# Redesigning a minibinder against SdhE

The site on the bacterial FAD assembly factor SdhE posed a problem of mixed chemistry. A stretch rich in lysine and arginine surrounded an exposed phenylalanine, while a neighboring stretch combined acidic side chains with prolines. A binder had to accommodate both kinds of charge and cover the nonpolar rings without leaving buried polar groups unpaired.

Target sequence: MMAEMSEMELDNRRKRLIFRSEHRGTKEMDLLMGSFARQYLAGMSEAEVDAYEALMENPDPDIYNWITKAEPVPAEWQGPLMEKLQAHQVV

Starting minibinder, 89 residues: SNIEVDESLLKKYGLRIIKDKEDYIILELVSKKGNKYRIGFFDEEPSEESIREEIEEKLKKLKYNKNYPAFAPDGAEEGIEVLEKLLNQ

The two are predicted to dock like this:
């Protein structure tokens, strides 16, 4: 069942976002954002995907520091998506 | 693939096809120091304009990230030079 909802069932917007999440340019960000995108993007509503896409336009150092809590999250990026990212652990 | 790529554009921008599927294609450029820059087109044919836009985005991020040691990989300056040269040819 879950395997049948793989890449062939995702729309191209989500496929592109997963690709861009996996190719950030550093191992840590590739693993963190890539694994998150593969786990969650397929199940997100359009509004949630909009929020994800907007968040990903921020520079990777900023995103990483917010997710790891090395820097406070700006008010505009606080919310359920950021909380989900902060709770997401790459093993 | 349902997505066609103009071979002259691949040559002009130093790109090679690394994945070619029915509804998407992934192109790759490798710098002299071995840094890889990948561009994906999903249900969209690559054009010179779209290739340039992807390269410009990578250049912008590389320039920003090099100011942060943890995000400035070895060869960042060479990567910037390669990408700028491609945009200015």
């Amino acid at each position: 069942m879950m395997a049948e909802m793989s890449e062939m069932e995702l729309d191209n917007r989500r496929k592109r976002l997963i690709f861009r999440s996996e190719h950030r340019g550093t191992k840590e960000m590739d693993l963190l954002m890539g694994s998150f995108a593969r786990q969650y993007l397929a199940g997100m509503s359009e509004a949630e995907v909009d929020a994800y896409e907007a968040l990903m336009e921020n520079p990777d150092p900023d995103i990483y520091n917010w997710i790891t809590k090395a820097e406070p999250v700006p008010a505009e990026w606080q919310g359920p998506l950021m909380e989900k990212l902060q709770a997401h652990q790459v093993v | 693939s349902n997505i066609e790529v103009d071979e002259s554009l691949l040559k002009k921008y130093g790109l090679r096809i690394i994945k070619d599927k029915e509804d998407y294609i992934i192109l790759e450029l490798v710098s002299k120091k071995g840094n890889k820059y990948r561009i994906g087109f999903f249900d969209e044919e690559p054009s010179e304009e779209s290739i340039r836009e992807e390269i410009e985005e990578k250049l912008k991020k590389l320039k920003y990230n090099k100011n942060y040691p943890a995000f400035a990989p070895d060869g960042a300056e060479e990567g910037i030079e390669v990408l700028e040269k491609l945009l200015n040819q």

Every structure and binding effect described here was predicted by computation, not measured. Each variant was made from, and compared with, the best design up to that point, called the parent. All replacements were in the binder.

## 1. F71Y

F71Y came out far behind the starting design in the prediction. Binder Phe71, in a loop, had rested against target Thr26, Met29, Asp60, Pro61 and Tyr64. With tyrosine there, the binder could not be placed reliably. The added hydroxyl may have been hard to accommodate in this arrangement, but there was no dependable geometry to check.

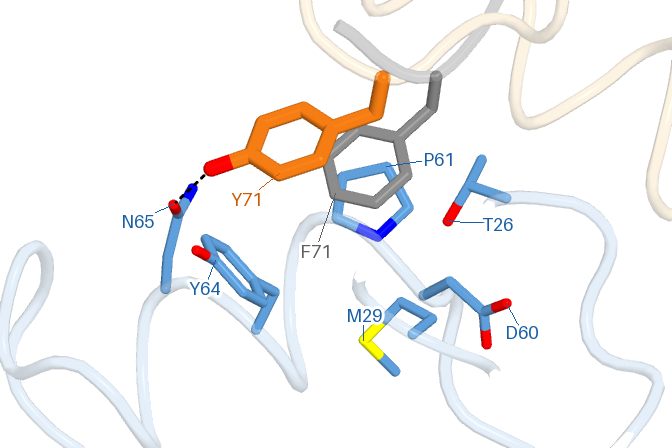
F71Y near target Thr26, Met29, Pro61 and Tyr64, with the old side chain gray, the new one orange and target residues blue. Each close-up shows one of several predicted models, with close polar atoms joined by dashes; only those that persist from model to model count as bonds in the text.

## 2. Y64R

Y64R, in helix 2, was computed to be unfavorable. Binder Tyr64 had covered target Pro59 and Pro61, whereas arginine formed a salt bridge with target Glu57 and a hydrogen bond to its backbone. Despite further polar contacts from binder Lys58 and Lys61, the exchange apparently did not repay the lost ring packing in this parent.

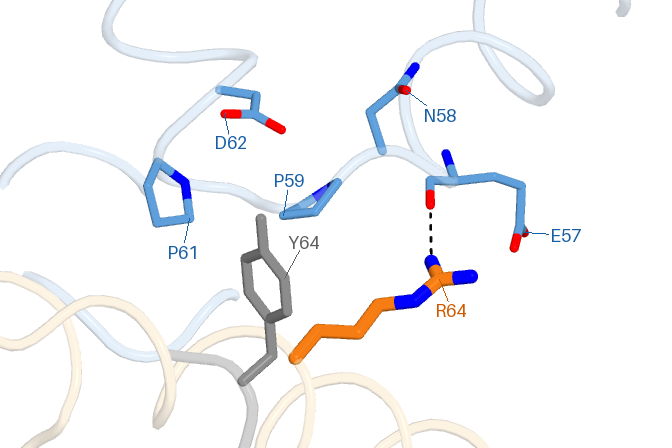
Y64R beside target Glu57, Pro59 and Pro61.

## 3. K61H

The predicted effect of K61H was negative. Binder Lys61, in helix 2, had sat near the like charges of target Arg20 and Arg24. Histidine relieved this but only grazed target Arg24, Met56 and Asp60, while binder Arg38 and Tyr64 each lost a packing contact. Removing repulsion seemed insufficient on its own.

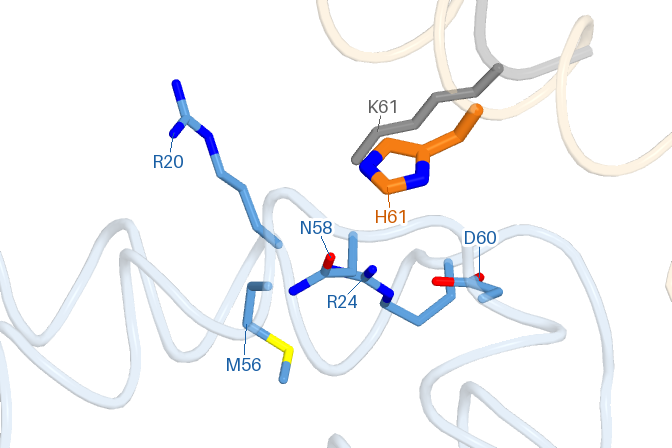
K61H among target Arg20, Arg24, Met56 and Asp60.

## 4. K58V

K58V fell behind the parent in the prediction. Neither residue at this helix 2 position touched the target consistently. Elsewhere, binder Lys61 gained a salt bridge to target Asp60, and binder Glu57 lost one to target Arg20. Valine's branched side chain suits helices poorly, which may have contributed.

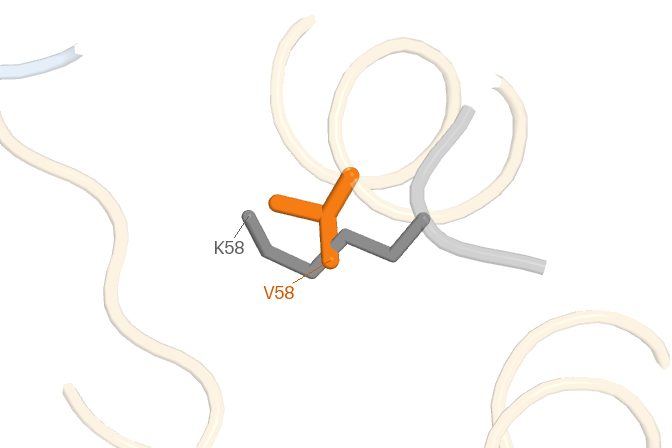
K58V, with no target residue near enough to be drawn.

## 5. I26T and D43E

Together, I26T and D43E were computed to be unfavorable. Binder Thr26, in strand 2, still met target Phe19, though threonine offers less nonpolar surface than isoleucine. Loop residue 43 exchanged packing against target Asn12 for a salt bridge to Lys15. The binder shifted and gained some contacts, but its Asp23 lost a salt bridge and its Phe42 left target Asn12 and Arg16. Either replacement could have been responsible.

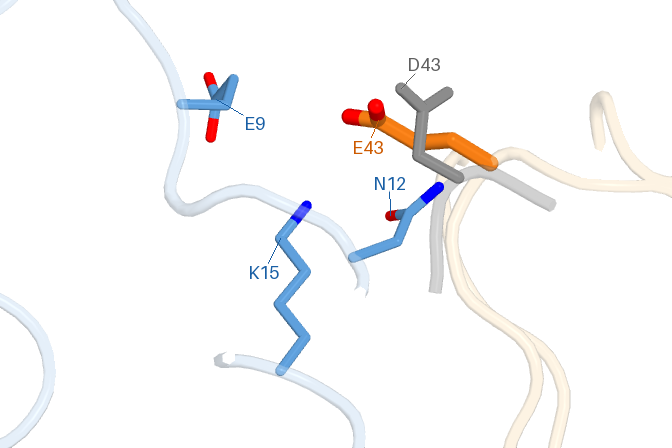
D43E near target Glu9, Asn12 and Lys15, with the old binder laid onto the new pose.

## 6. D23A and E57Y

The variant carrying D23A and E57Y came out behind in the prediction. In the parent, loop residue Asp23 had paired with target Lys15, and helix 2 residue Glu57 with target Arg20. No trustworthy complex emerged for the variant, so the loss of two acids facing a basic surface was only a plausible explanation.

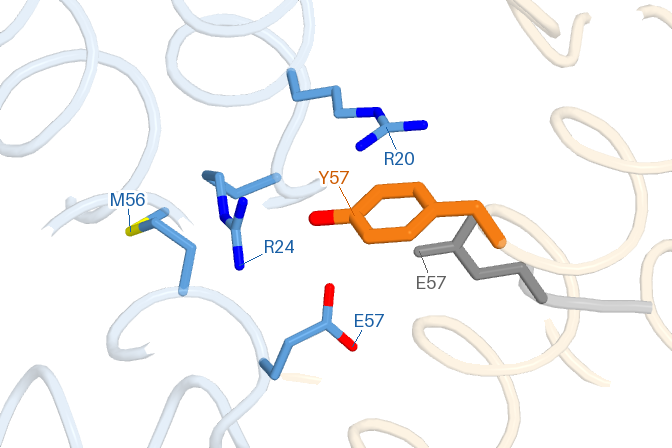
E57Y near target Arg20, Arg24, Met56 and Glu57.

## 7. N65Q

N65Q had a negative predicted effect. Binder Asn65, in helix 2, had only brushed target Asp60 and Pro61, and the longer glutamine settled against Pro61. Meanwhile, binder Glu57 lost its salt bridge to target Arg20, possibly outweighing that gain. The starting design remained the parent.

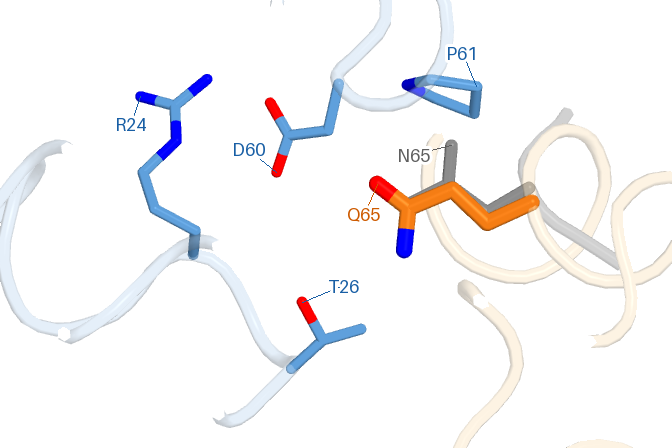
N65Q beside target Asp60 and Pro61.

## 8. K61H and Y64R

Combined, K61H and Y64R came out far ahead in the prediction, and this variant became the parent. Where lysine had faced like charges, binder His61 lay against target Arg24 and hydrogen-bonded to its backbone. Binder Arg64 gave up tyrosine's proline contacts to engage target Glu57 through packing, a salt bridge and a backbone hydrogen bond.

The binder also moved. Its Phe42 backbone bonded to target Asn12 and its Asp43 paired with target Lys15, although its Glu57 lost the salt bridge to target Arg20. Each replacement had been unfavorable alone, suggesting that both were needed to support the new position.

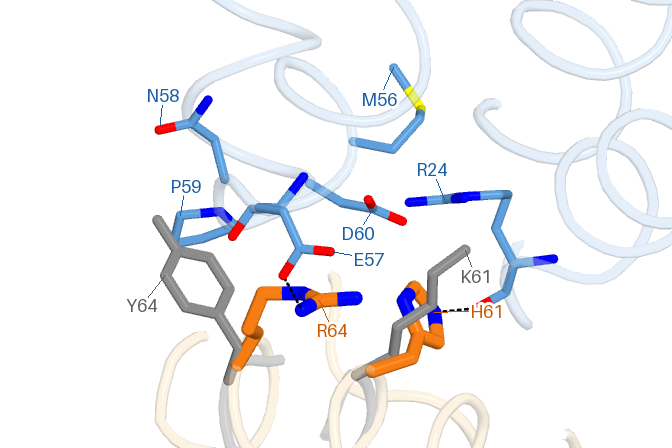
K61H and Y64R near target Arg24, Glu57 and Pro59, with the old binder laid onto the new pose.

## 9. H61Y and F71M

H61Y with F71M was computed to be strongly unfavorable. Binder Tyr61 kept histidine's contacts with target Arg24 and added a hydrogen bond to Asp60. Binder Met71 retained target Met29, Pro61 and Tyr64 as neighbors but lost Asp60. These contacts did not explain so large a setback; tyrosine's bulk or methionine's flexibility might have contributed.

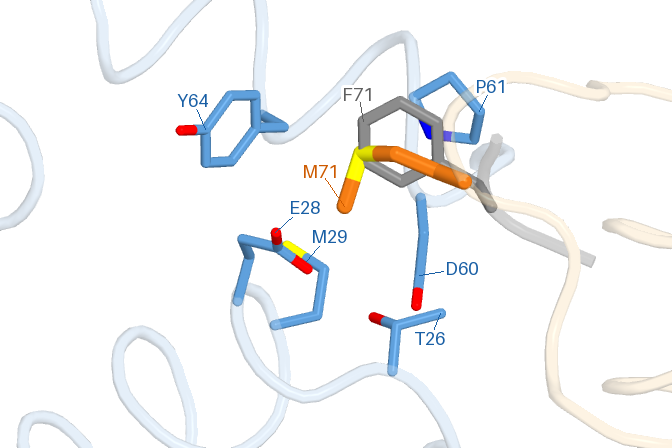
F71M near target Met29, Asp60, Pro61 and Tyr64.

## 10. E44K and E53L

The predicted effect of E44K with E53L was strongly negative. Binder Glu44, in a loop, had only skimmed target Asn12, and Glu53, in helix 2, had no lasting contact. Neither new residue engaged the target. Binder Phe42 lost its contacts with target Asn12, Lys15 and Arg16, while binder Phe41 moved into contact. Making the binder more positive near a basic helix may have disturbed this region.

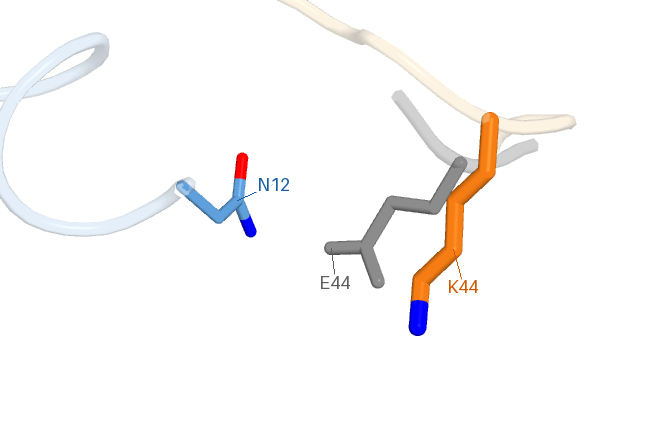
E44K beside target Asn12.

## 11. R38Y and P73L

R38Y and P73L left the variant behind its parent in the prediction. In strand 3, binder Tyr38 leaned on target Phe19, which arginine had scarcely reached. Loop residue Leu73 met target Gly25, as proline had. The contacts showed no clear cause, although removing proline could have loosened the loop.

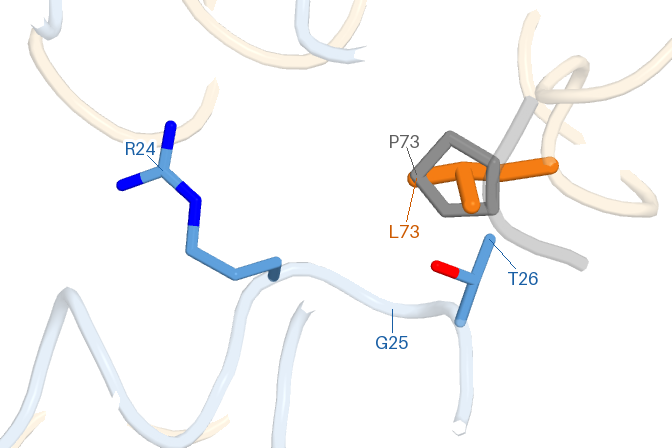
P73L near target Arg24, Gly25 and Thr26.

## 12. F71Y

On the parent containing His61 and Arg64, F71Y came out about level in the prediction and was not retained. Binder Phe71 had touched target Met29, Asp60, Pro61 and Tyr64, whereas tyrosine kept only Pro61. The contrast with variant 1 suggested that the remodelled interface depended less on this ring's exact fit.

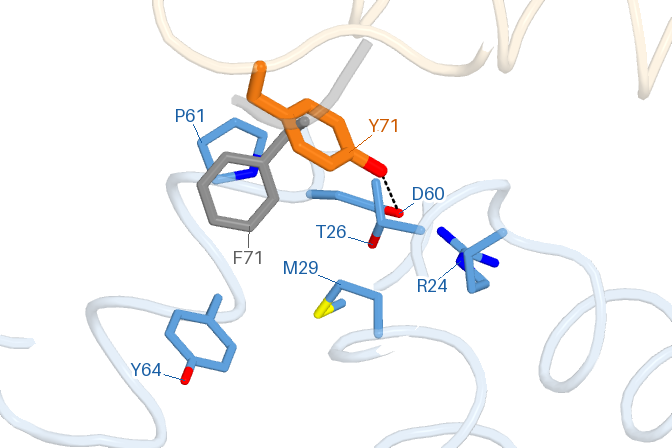
F71Y among target Met29, Asp60, Pro61 and Tyr64.

## 13. N65Q

N65Q was computed to be favorable on this parent and was carried forward. Like asparagine, binder Gln65 lay against target Asp60 and hydrogen-bonded to its backbone. Binder Phe71 lost contact with target Met29, Asp60 and Tyr64, so the contacts offered no evident reason for the gain. Glutamine's extra reach perhaps suited the shifted helix better than the arrangement in variant 7.

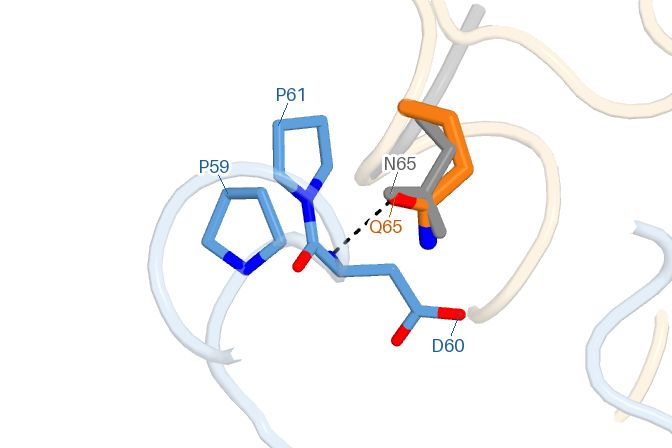
N65Q beside target Pro59, Asp60 and Pro61.

## 14. K19E and H61K

K19E with H61K came out far behind in the prediction. Binder position 19, in strand 1, had no persistent target contact before or after. Restoring binder Lys61 replaced histidine's hydrogen bonds and packing at target Arg24 with a close approach of like charges. Binder Gln65 also lost its bond to target Asp60. H61K was the likelier cause, though it was not tested alone.

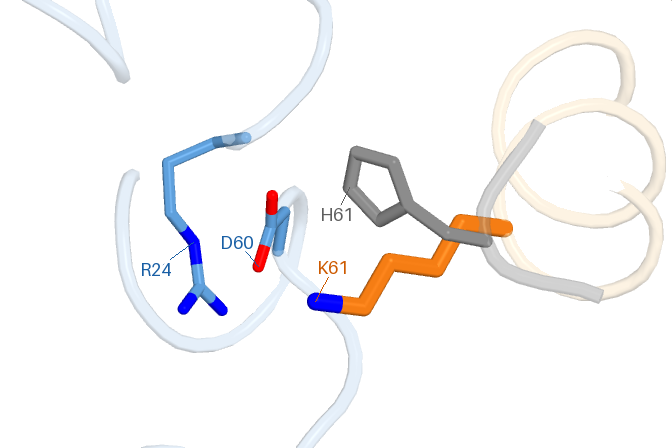
H61K near target Arg24 and Asp60, with the old binder laid onto the new pose.

## 15. Y68I and P73E

The loop replacements Y68I and P73E had a large negative predicted effect. Binder Ile68 still covered target Pro59 and Pro61 but could not make tyrosine's hydrogen bond to Asp62. Binder Glu73 lost proline's contact with target Gly25. Either loss, or greater loop flexibility, could have mattered.

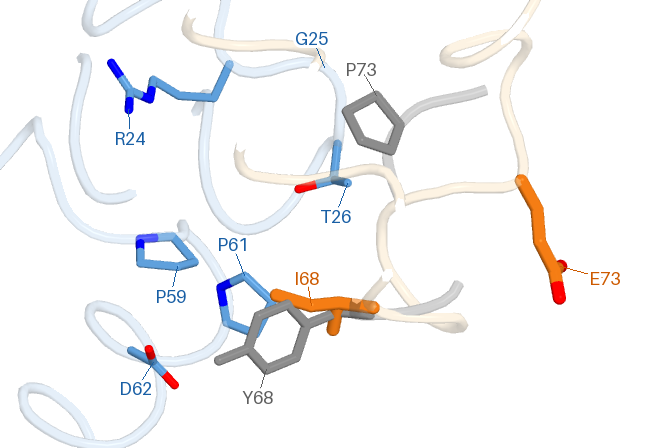
Y68I and P73E near target Gly25, Pro59, Pro61 and Asp62.

## 16. I26K and E57Q

Pairing I26K with E57Q was computed to be highly unfavorable. Binder Ile26 had rested on target Phe19, and binder Glu57 on target Arg20. The variant's placement was too uncertain to assign contacts. Putting a charge beside an aromatic ring and removing an acid probably made a poor match for this basic helix.

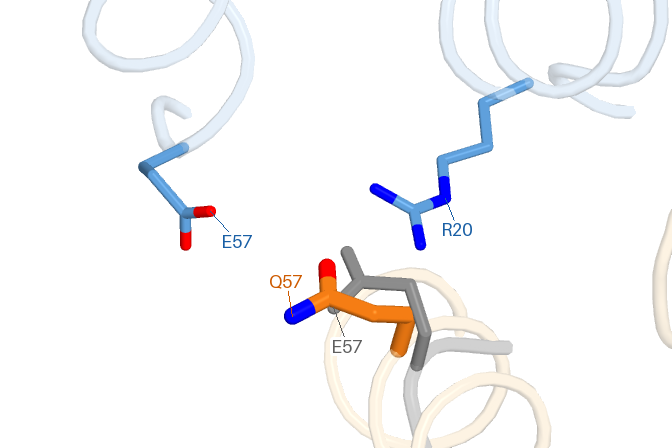
E57Q beside target Arg20 and Glu57.

## 17. L29I and F71Y

L29I with F71Y came out ahead in the prediction, and both were kept. Binder position 29, in strand 2, made no stable target contact with either side chain, and Tyr71 met target Pro61 as phenylalanine had. Binder Lys58 gained a hydrogen bond to the backbone of target His23. An indirect adjustment was possible, but neither replacement was tested alone on this parent.

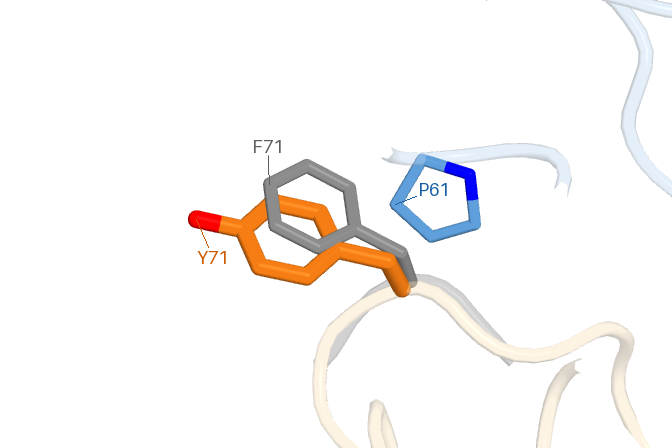
F71Y beside target Pro61.

## The resulting design

Variant 17 was the best overall. It carried L29I, K61H, Y64R, N65Q and F71Y, came out far ahead of the start in the prediction, and had a confidently modelled interface.

Final sequence: SNIEVDESLLKKYGLRIIKDKEDYIILEIVSKKGNKYRIGFFDEEPSEESIREEIEEKLKHLKRQKNYPAYAPDGAEEGIEVLEKLLNQ

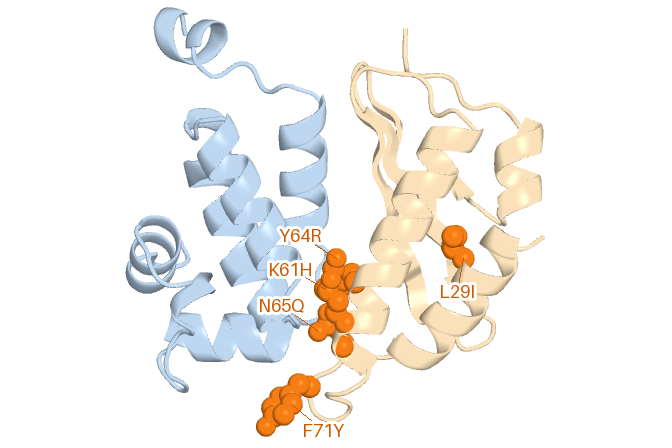
The final complex, with the target pale blue, the binder pale orange and side chains that differ from the start as orange spheres.

## What SdhE wanted from a binder

Against the target's basic helix, the predictions favored nonpolar side chains flanked by acids. Binder Ile26 and Phe42 covered target Phe19, while binder Asp43, Glu54 and Glu57 faced the cluster of target Lys15, Arg16 and Arg20.

Along binder helix 2, they favored side chains able to hydrogen-bond to the target's backbone. Binder Lys58, His61, Arg64 and Gln65 reached target His23, Arg24, Glu57 and Asp60, respectively. His61 and Arg64 were favorable only as a pair, and Gln65 only once that pair was present.

In the following binder loop, the preferred designs kept rings: Tyr68 spanning the target prolines and bonding to target Asp62, an aromatic residue at 71 against target Pro61, and Pro73 against target Gly25.

The predictions disfavored variants that removed acids or added positive charge near the basic helix, put valine at binder position 58, or replaced the loop's rings with open chains. Much of that evidence came from paired replacements, so it applied more firmly to the combinations than to any single residue.